Interviewer: An arginine on a strand of our target, a YlxR domain-containing protein from Bacillota, meets both acidic and hydrophobic side chains of an 89-residue minibinder.

The target is: MARVKKIPLRMCVGCQEMHPKKEMLRVVRTPDGQILLDPTGKKSGRGAYVCRNVTCLQQAVKARRLERALGQPVSPEVLAALEAGVVS

The starting binder is: HHLNRLEQVKLAIRIARELAKQGREADATMLLDVIEVLNEKEANFLFRQYEKYGGDKNIRKVLDVFAEHKKKGTFTEEKVAERLRLVIQ

Predicted starting complex, target first:
């Protein structure tokens, strides 16, 4: 069992299940209010996580869970980037 | 009561799942983010404050105060407790 100095799990806003952070896409609201993909997990700000599959992304968008988790709407450009990130 | 780190992680995940069921995904994510940056003693203090201030009812305010003091480097139980008394009735 890996040591738990850090909590490596987060909830996917699509399926609402706990998964390793490294297996998911992170979207962040930076302190200056920008919504960005965060591929390294190192950007400052409030994060939301979604599994790397179309089903979880579609559910997160349909249920407005990304917007709710980040506290503001997600731009079409960021949604397109998320869709590209879950393909292949 | 005193939780070790494994027990803290299990409890935090349980609380986060309950928050998500209430449509409070932002609070669930914030709980996990905050717990990750707290040491074992600080996390036990967080759970005591969570219980003291009505559980899920005030968890956002509790997390906000904890995150504020960790970010500023002003974290002591005394300062956090005093701040919580001011922001929660």

What are we looking at?

Designer: Every structure and binding effect here is computed, not measured. That arginine, target R10, forms salt bridges with D33 and E36 and lies against L32, all on the binder's second helix. The first helix reaches target M11 and M18.

Interviewer: Binder A26, in helix 2, rests against target A69. Where does the A26Q mutant land relative to the start?

Designer: Below it in the predictions, with no reliable placement on the target. Glutamine may be too bulky here. The start remains the parent, the design we build on.

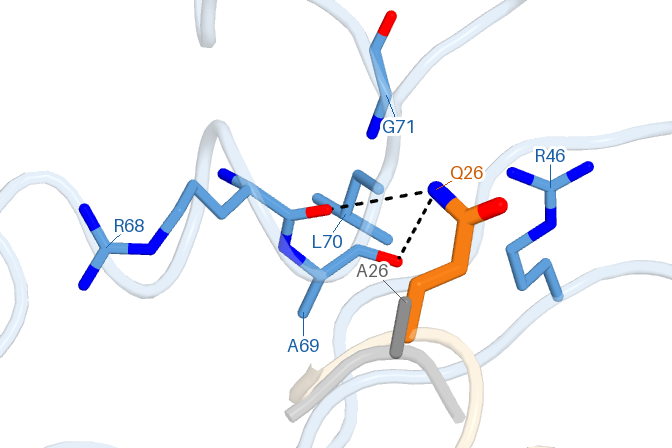
A26Q near target R46, R68 and A69, with the old side chain gray, the new one orange and target residues blue. In every panel, a dashed line is a polar contact in that particular model; the text goes by what most predictions agree on, which may be fewer bonds.

Interviewer: In helix 1, I13 contacts target M18, while R17 grazes M11 and M18. Does binding rise after I13A with R17F?

Designer: No, it is predicted to fall, and the binding mode is uncertain. Alanine may lose the M18 contact, but either change could be responsible.

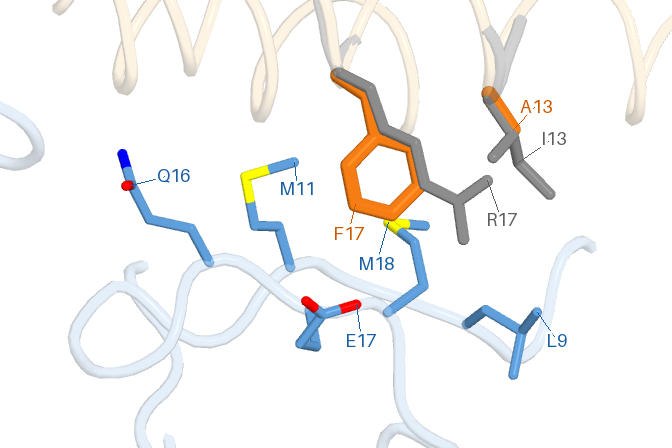
I13A and R17F overlaid on the parent's pose, near target M11, Q16 and M18.

Interviewer: Is I13W, at that same M18 contact, a gain-of-affinity change?

Designer: No, it reduces predicted affinity. No convincing complex emerges, perhaps because the rigid indole ring fits poorly beside M18.

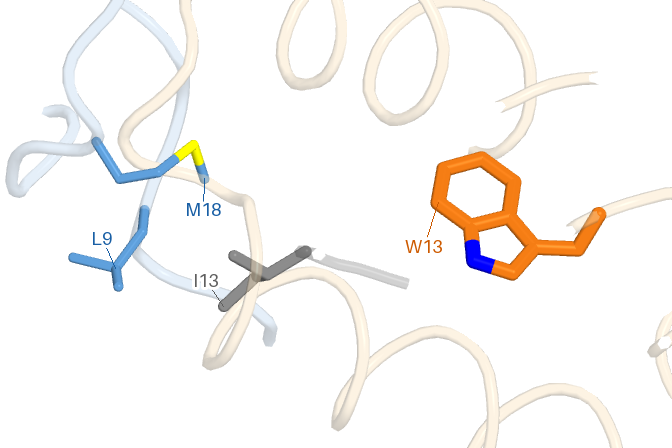
I13W overlaid on the parent's pose, near target L9 and M18.

Interviewer: A26G removes the methyl group touching target A69. Does it favour binding or disfavour it?

Designer: It strongly favours modelled binding, and this mutant becomes the parent. G26 only brushes target R46 and A69, but binder D27 and D64 gain salt bridges to R46, and E36 hydrogen-bonds to the backbone of target I7. Losing the methyl probably lets the helix settle closer.

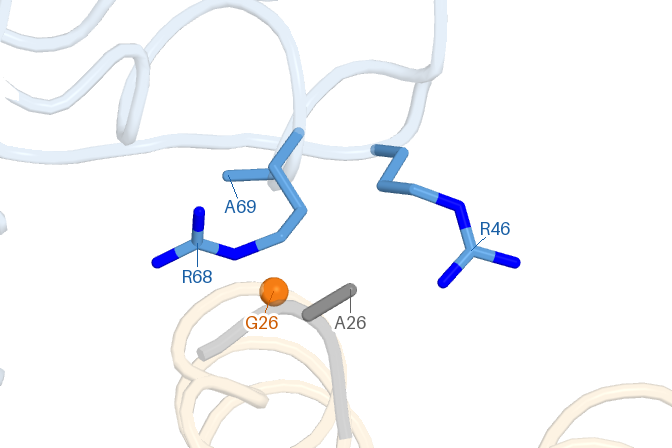
A26G beside target R46, R68 and A69.

Interviewer: Binder I13 now only skims target M18. Does I13E weaken or strengthen the association?

Designer: It strengthens the predicted association and is carried forward. E13 packs against M18, and binder E36 trades target K6 for P8, while V9 and I35 leave target I7. Glutamate's methylenes can pack, and its charge plausibly suits this basic target.

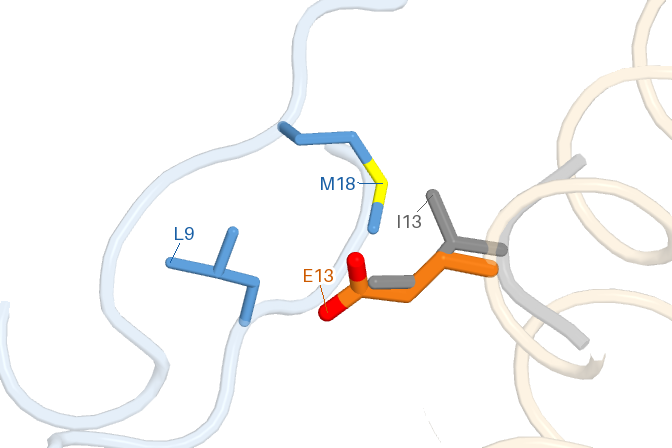
I13E beside target L9 and M18.

Interviewer: Binder L32 lies against target R10 and hydrogen-bonds to its backbone. Where does L32Y land relative to the parent?

Designer: Far below it, as modelled. Tyrosine touches R10 and M18, but the binder shifts. Despite new contacts with target M11 and Q16, it loses the D27 bridge to R46 and the packing of E13 on M18 and T29 on G47. The larger ring seems to unseat it.

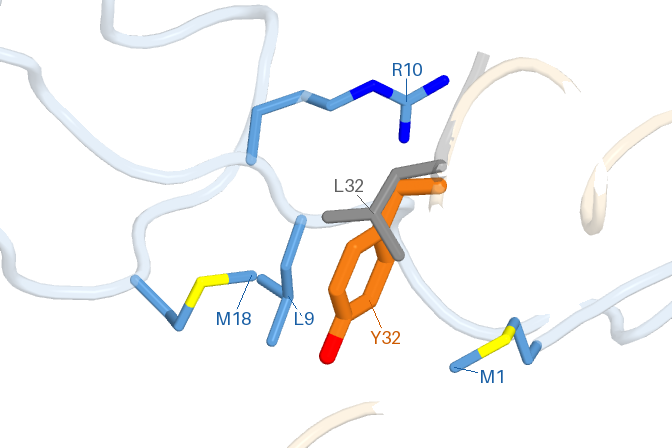
L32Y beside target L9, R10 and M18.

Interviewer: Binder D33 pairs with target R10 and R26, and D64, in helix 4, with R46. Does binding rise after D33W plus D64E?

Designer: No, predicted binding falls sharply, leaving no dependable pose. I suspect the tryptophan, which cannot form salt bridges, although the changes are not separated.

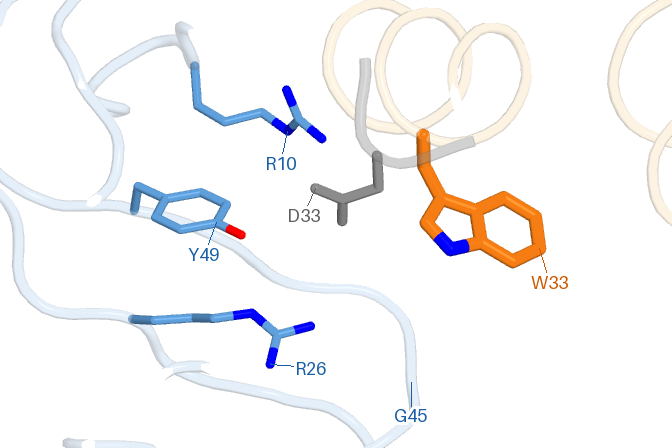
D33W beside target R10, R26 and Y49.

Interviewer: E25, in helix 2, touches target V13, hydrogen-bonds to Q16 and forms salt bridges with R65 and R68. Does E25D gain affinity?

Designer: No, computed affinity drops. Aspartate still packs against V13 and R65, but the hydrogen bond and bridges disappear, presumably because it is a methylene shorter.

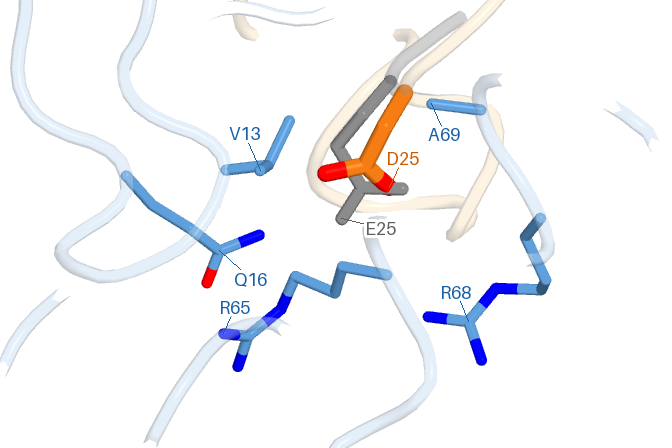
E25D beside target V13, Q16, R65 and R68.

Interviewer: T29, on the same helix, sits against G47 and Y49 in a target strand. Does T29G favour binding or disfavour it?

Designer: It disfavours binding in the prediction. G29 makes only a glancing contact with target R10, so threonine's packing against the strand appears useful.

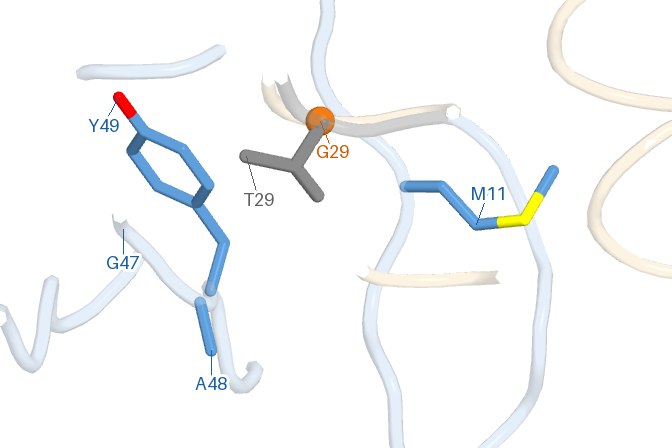
T29G beside target M11, G47, A48 and Y49.

Interviewer: Binder G26 lightly touches target R46 and A69. Does G26P weaken or strengthen the association?

Designer: It greatly weakens the modelled association, and the binder cannot be placed with confidence. Proline adds bulk where space seems scarce, and it also constrains the backbone.

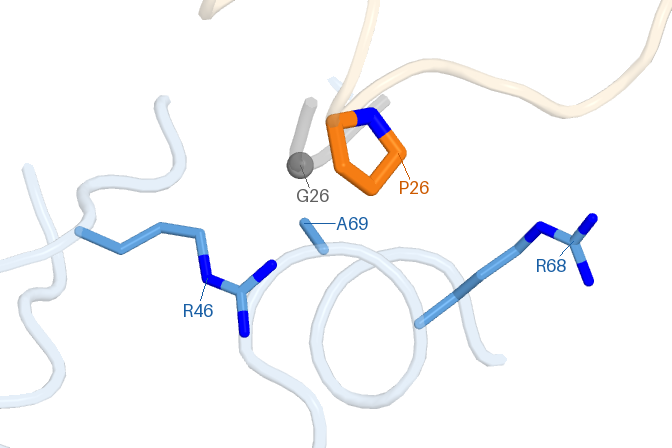
G26P beside target R46, R68 and A69.

Interviewer: A20, in helix 1, contacts target M11. Where does A20L land against the parent?

Designer: Far below it, by prediction. Leucine still touches M11, but the interface rearranges: binder E13 loses M18, E25 trades V13 for M11, and G23 loses a backbone hydrogen bond to target R68. The larger side chain may act as a wedge.

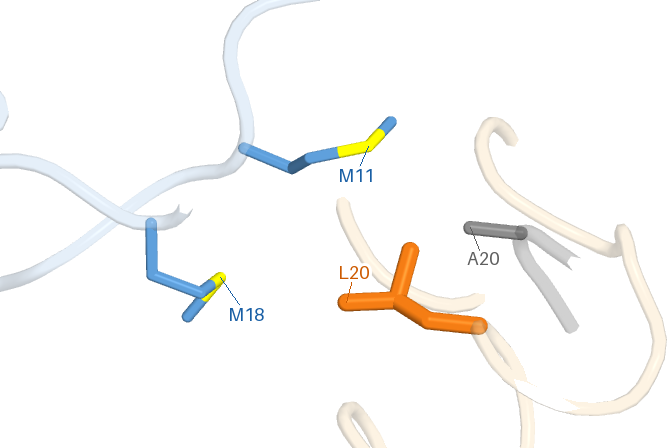
A20L beside target M11 and M18.

Interviewer: Binder E25 has those polar links to target Q16, R65 and R68. Is E25I a gain-of-affinity change?

Designer: Yes, predicted affinity improves, making this the parent. I25 gives up the salt bridges and packs against target M11 and Q16, while binder R17 gains contact with M18. Nonpolar packing may be worth more here than charge pairs that compete with water.

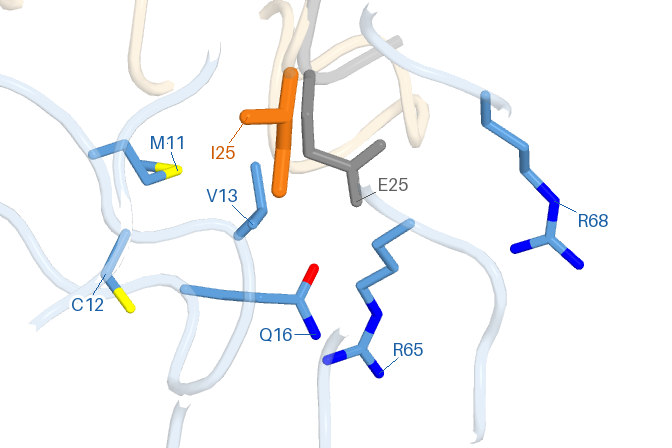
E25I beside target M11, V13, Q16 and R65.

Interviewer: Binder E13 now bridges to target K6 as well as touching M18. Does E13A favour binding or disfavour it?

Designer: It heavily disfavours computed binding, with no trustworthy arrangement of the complex. Alanine has neither the charge nor the reach, and both probably matter.

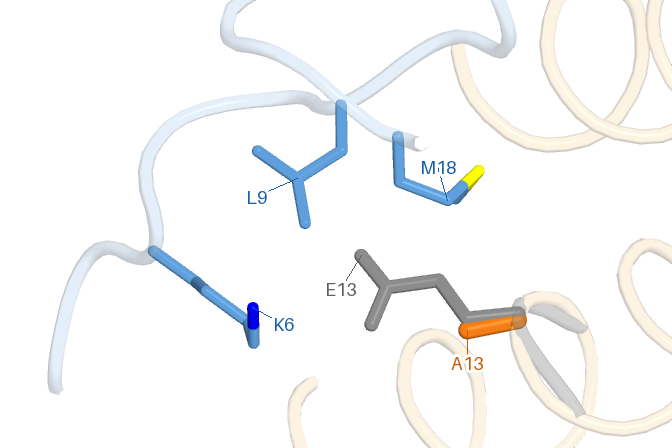
E13A overlaid on the parent's pose, near target K6, L9 and M18.

Interviewer: Binder I25 contacts target M11 and Q16, while D33 bridges R10 and R26 and hydrogen-bonds to Y49. Does I25N with D33A weaken or strengthen the association?

Designer: It is expected to weaken it greatly, and the docking is unresolved. A hydrophobic side chain and a well-connected acid vanish together, so I cannot apportion the loss.

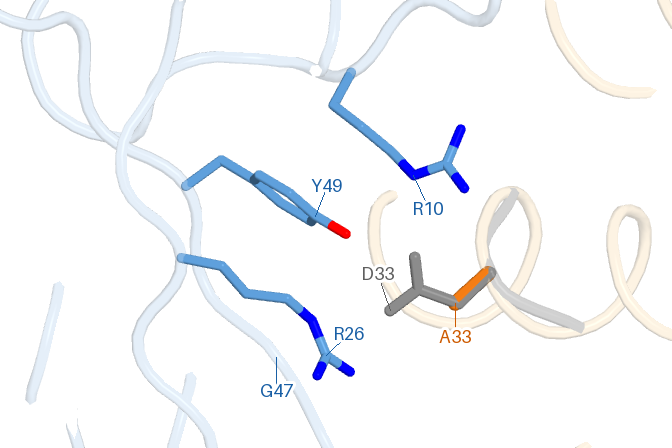
D33A overlaid on the parent's pose, near target R10, R26 and Y49.

Interviewer: R5, in helix 1, has no consistent partner now, and T29 rests on target G47 and Y49. Where does R5S with T29M land?

Designer: Far below the parent in predicted binding, without a settled pose. Methionine may be too long to fit against the strand, though R5S could contribute.

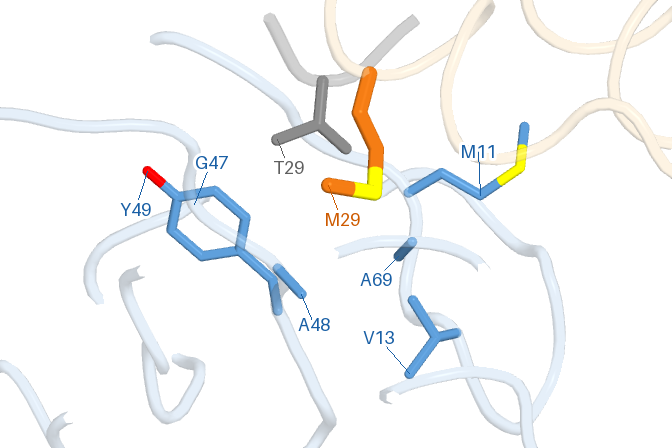
T29M beside target M11, G47, A48 and Y49.

Interviewer: Binder A20 touches target M11, and R60, in helix 4, puts a positive charge near target R46. Does binding rise after A20G with R60S?

Designer: Yes, it rises in the model, and both changes are kept. G20 only grazes M11 and Q16, while S60 hydrogen-bonds with R46, including through the backbone. Relief of repulsion is a plausible reason, but neither change can be credited alone.

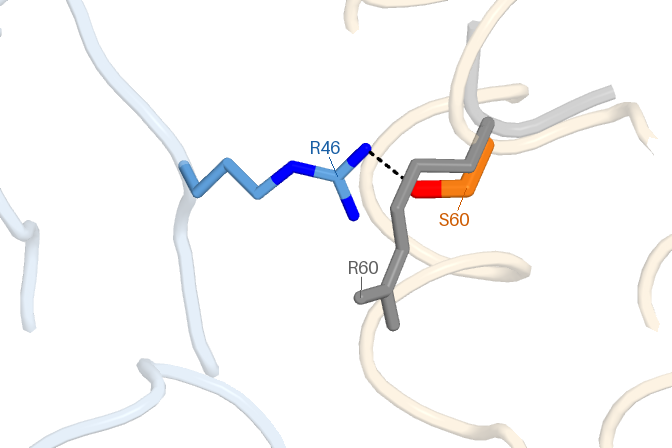
R60S beside target R46.

Interviewer: Binder G26 still just brushes target R46 and A69. Does G26Q gain affinity?

Designer: No, predicted affinity declines. Glutamine packs against A69, but binder S60 loses its backbone hydrogen bond to R46. A side chain here probably holds the binder away from that arginine.

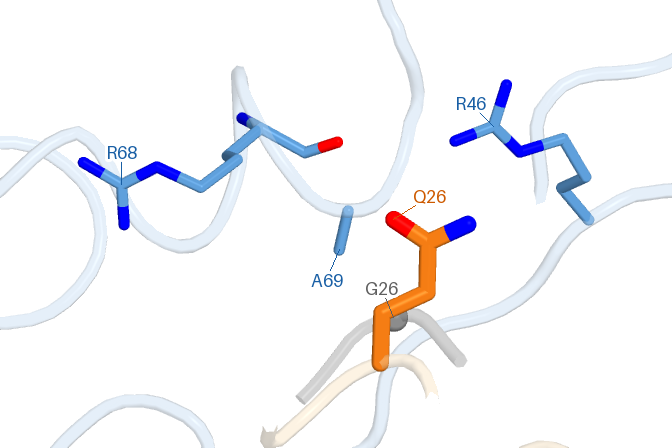
G26Q beside target R46, R68 and A69.

Interviewer: Which design ranks highest overall?

Designer: The mutant carrying I13E, A20G, E25I, A26G and R60S. It is predicted to bind far better than the start, with a confidently modelled interface.

Its sequence is: HHLNRLEQVKLAERIARELGKQGRIGDATMLLDVIEVLNEKEANFLFRQYEKYGGDKNISKVLDVFAEHKKKGTFTEEKVAERLRLVIQ

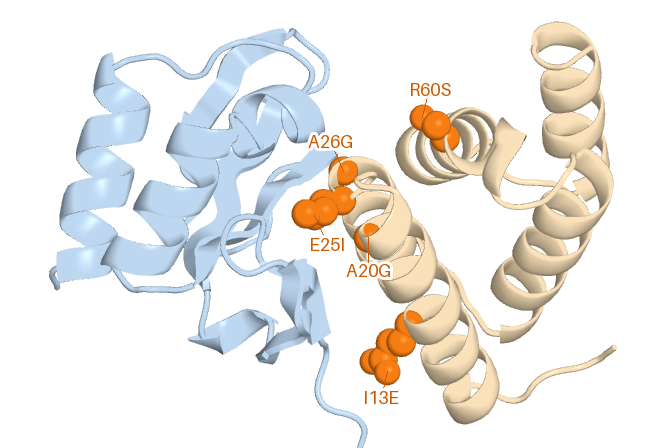
The whole final complex, with the target pale blue, the binder pale orange and side chains that differ from the start as orange spheres.

Interviewer: So what does this target want from a binder?

Designer: The predictions favour acids facing its basic residues: binder D33 against target R10 and R26, E36 against R10 and K21, D27 and D64 against R46, and E13 reaching K6 while packing on M18. A small, neutral hydrogen-bonding residue at binder position 60 also appears to suit R46, though that evidence comes from a paired change.

Among those charges, they favour moderately sized side chains for packing: binder I25 on target M11, V13 and Q16, T29 on G47 and Y49, and L32 on R10 and M18. Binder position 26 does best as glycine, and position 20 as something small.

They argue against bulk at binder positions 20 and 26, tryptophan at 13 and tyrosine at 32, and against trimming E13 or T29. Replacing D33 also looks risky, although it is never changed alone. Judge each change across the whole interface, because a new local contact can cost more useful ones elsewhere.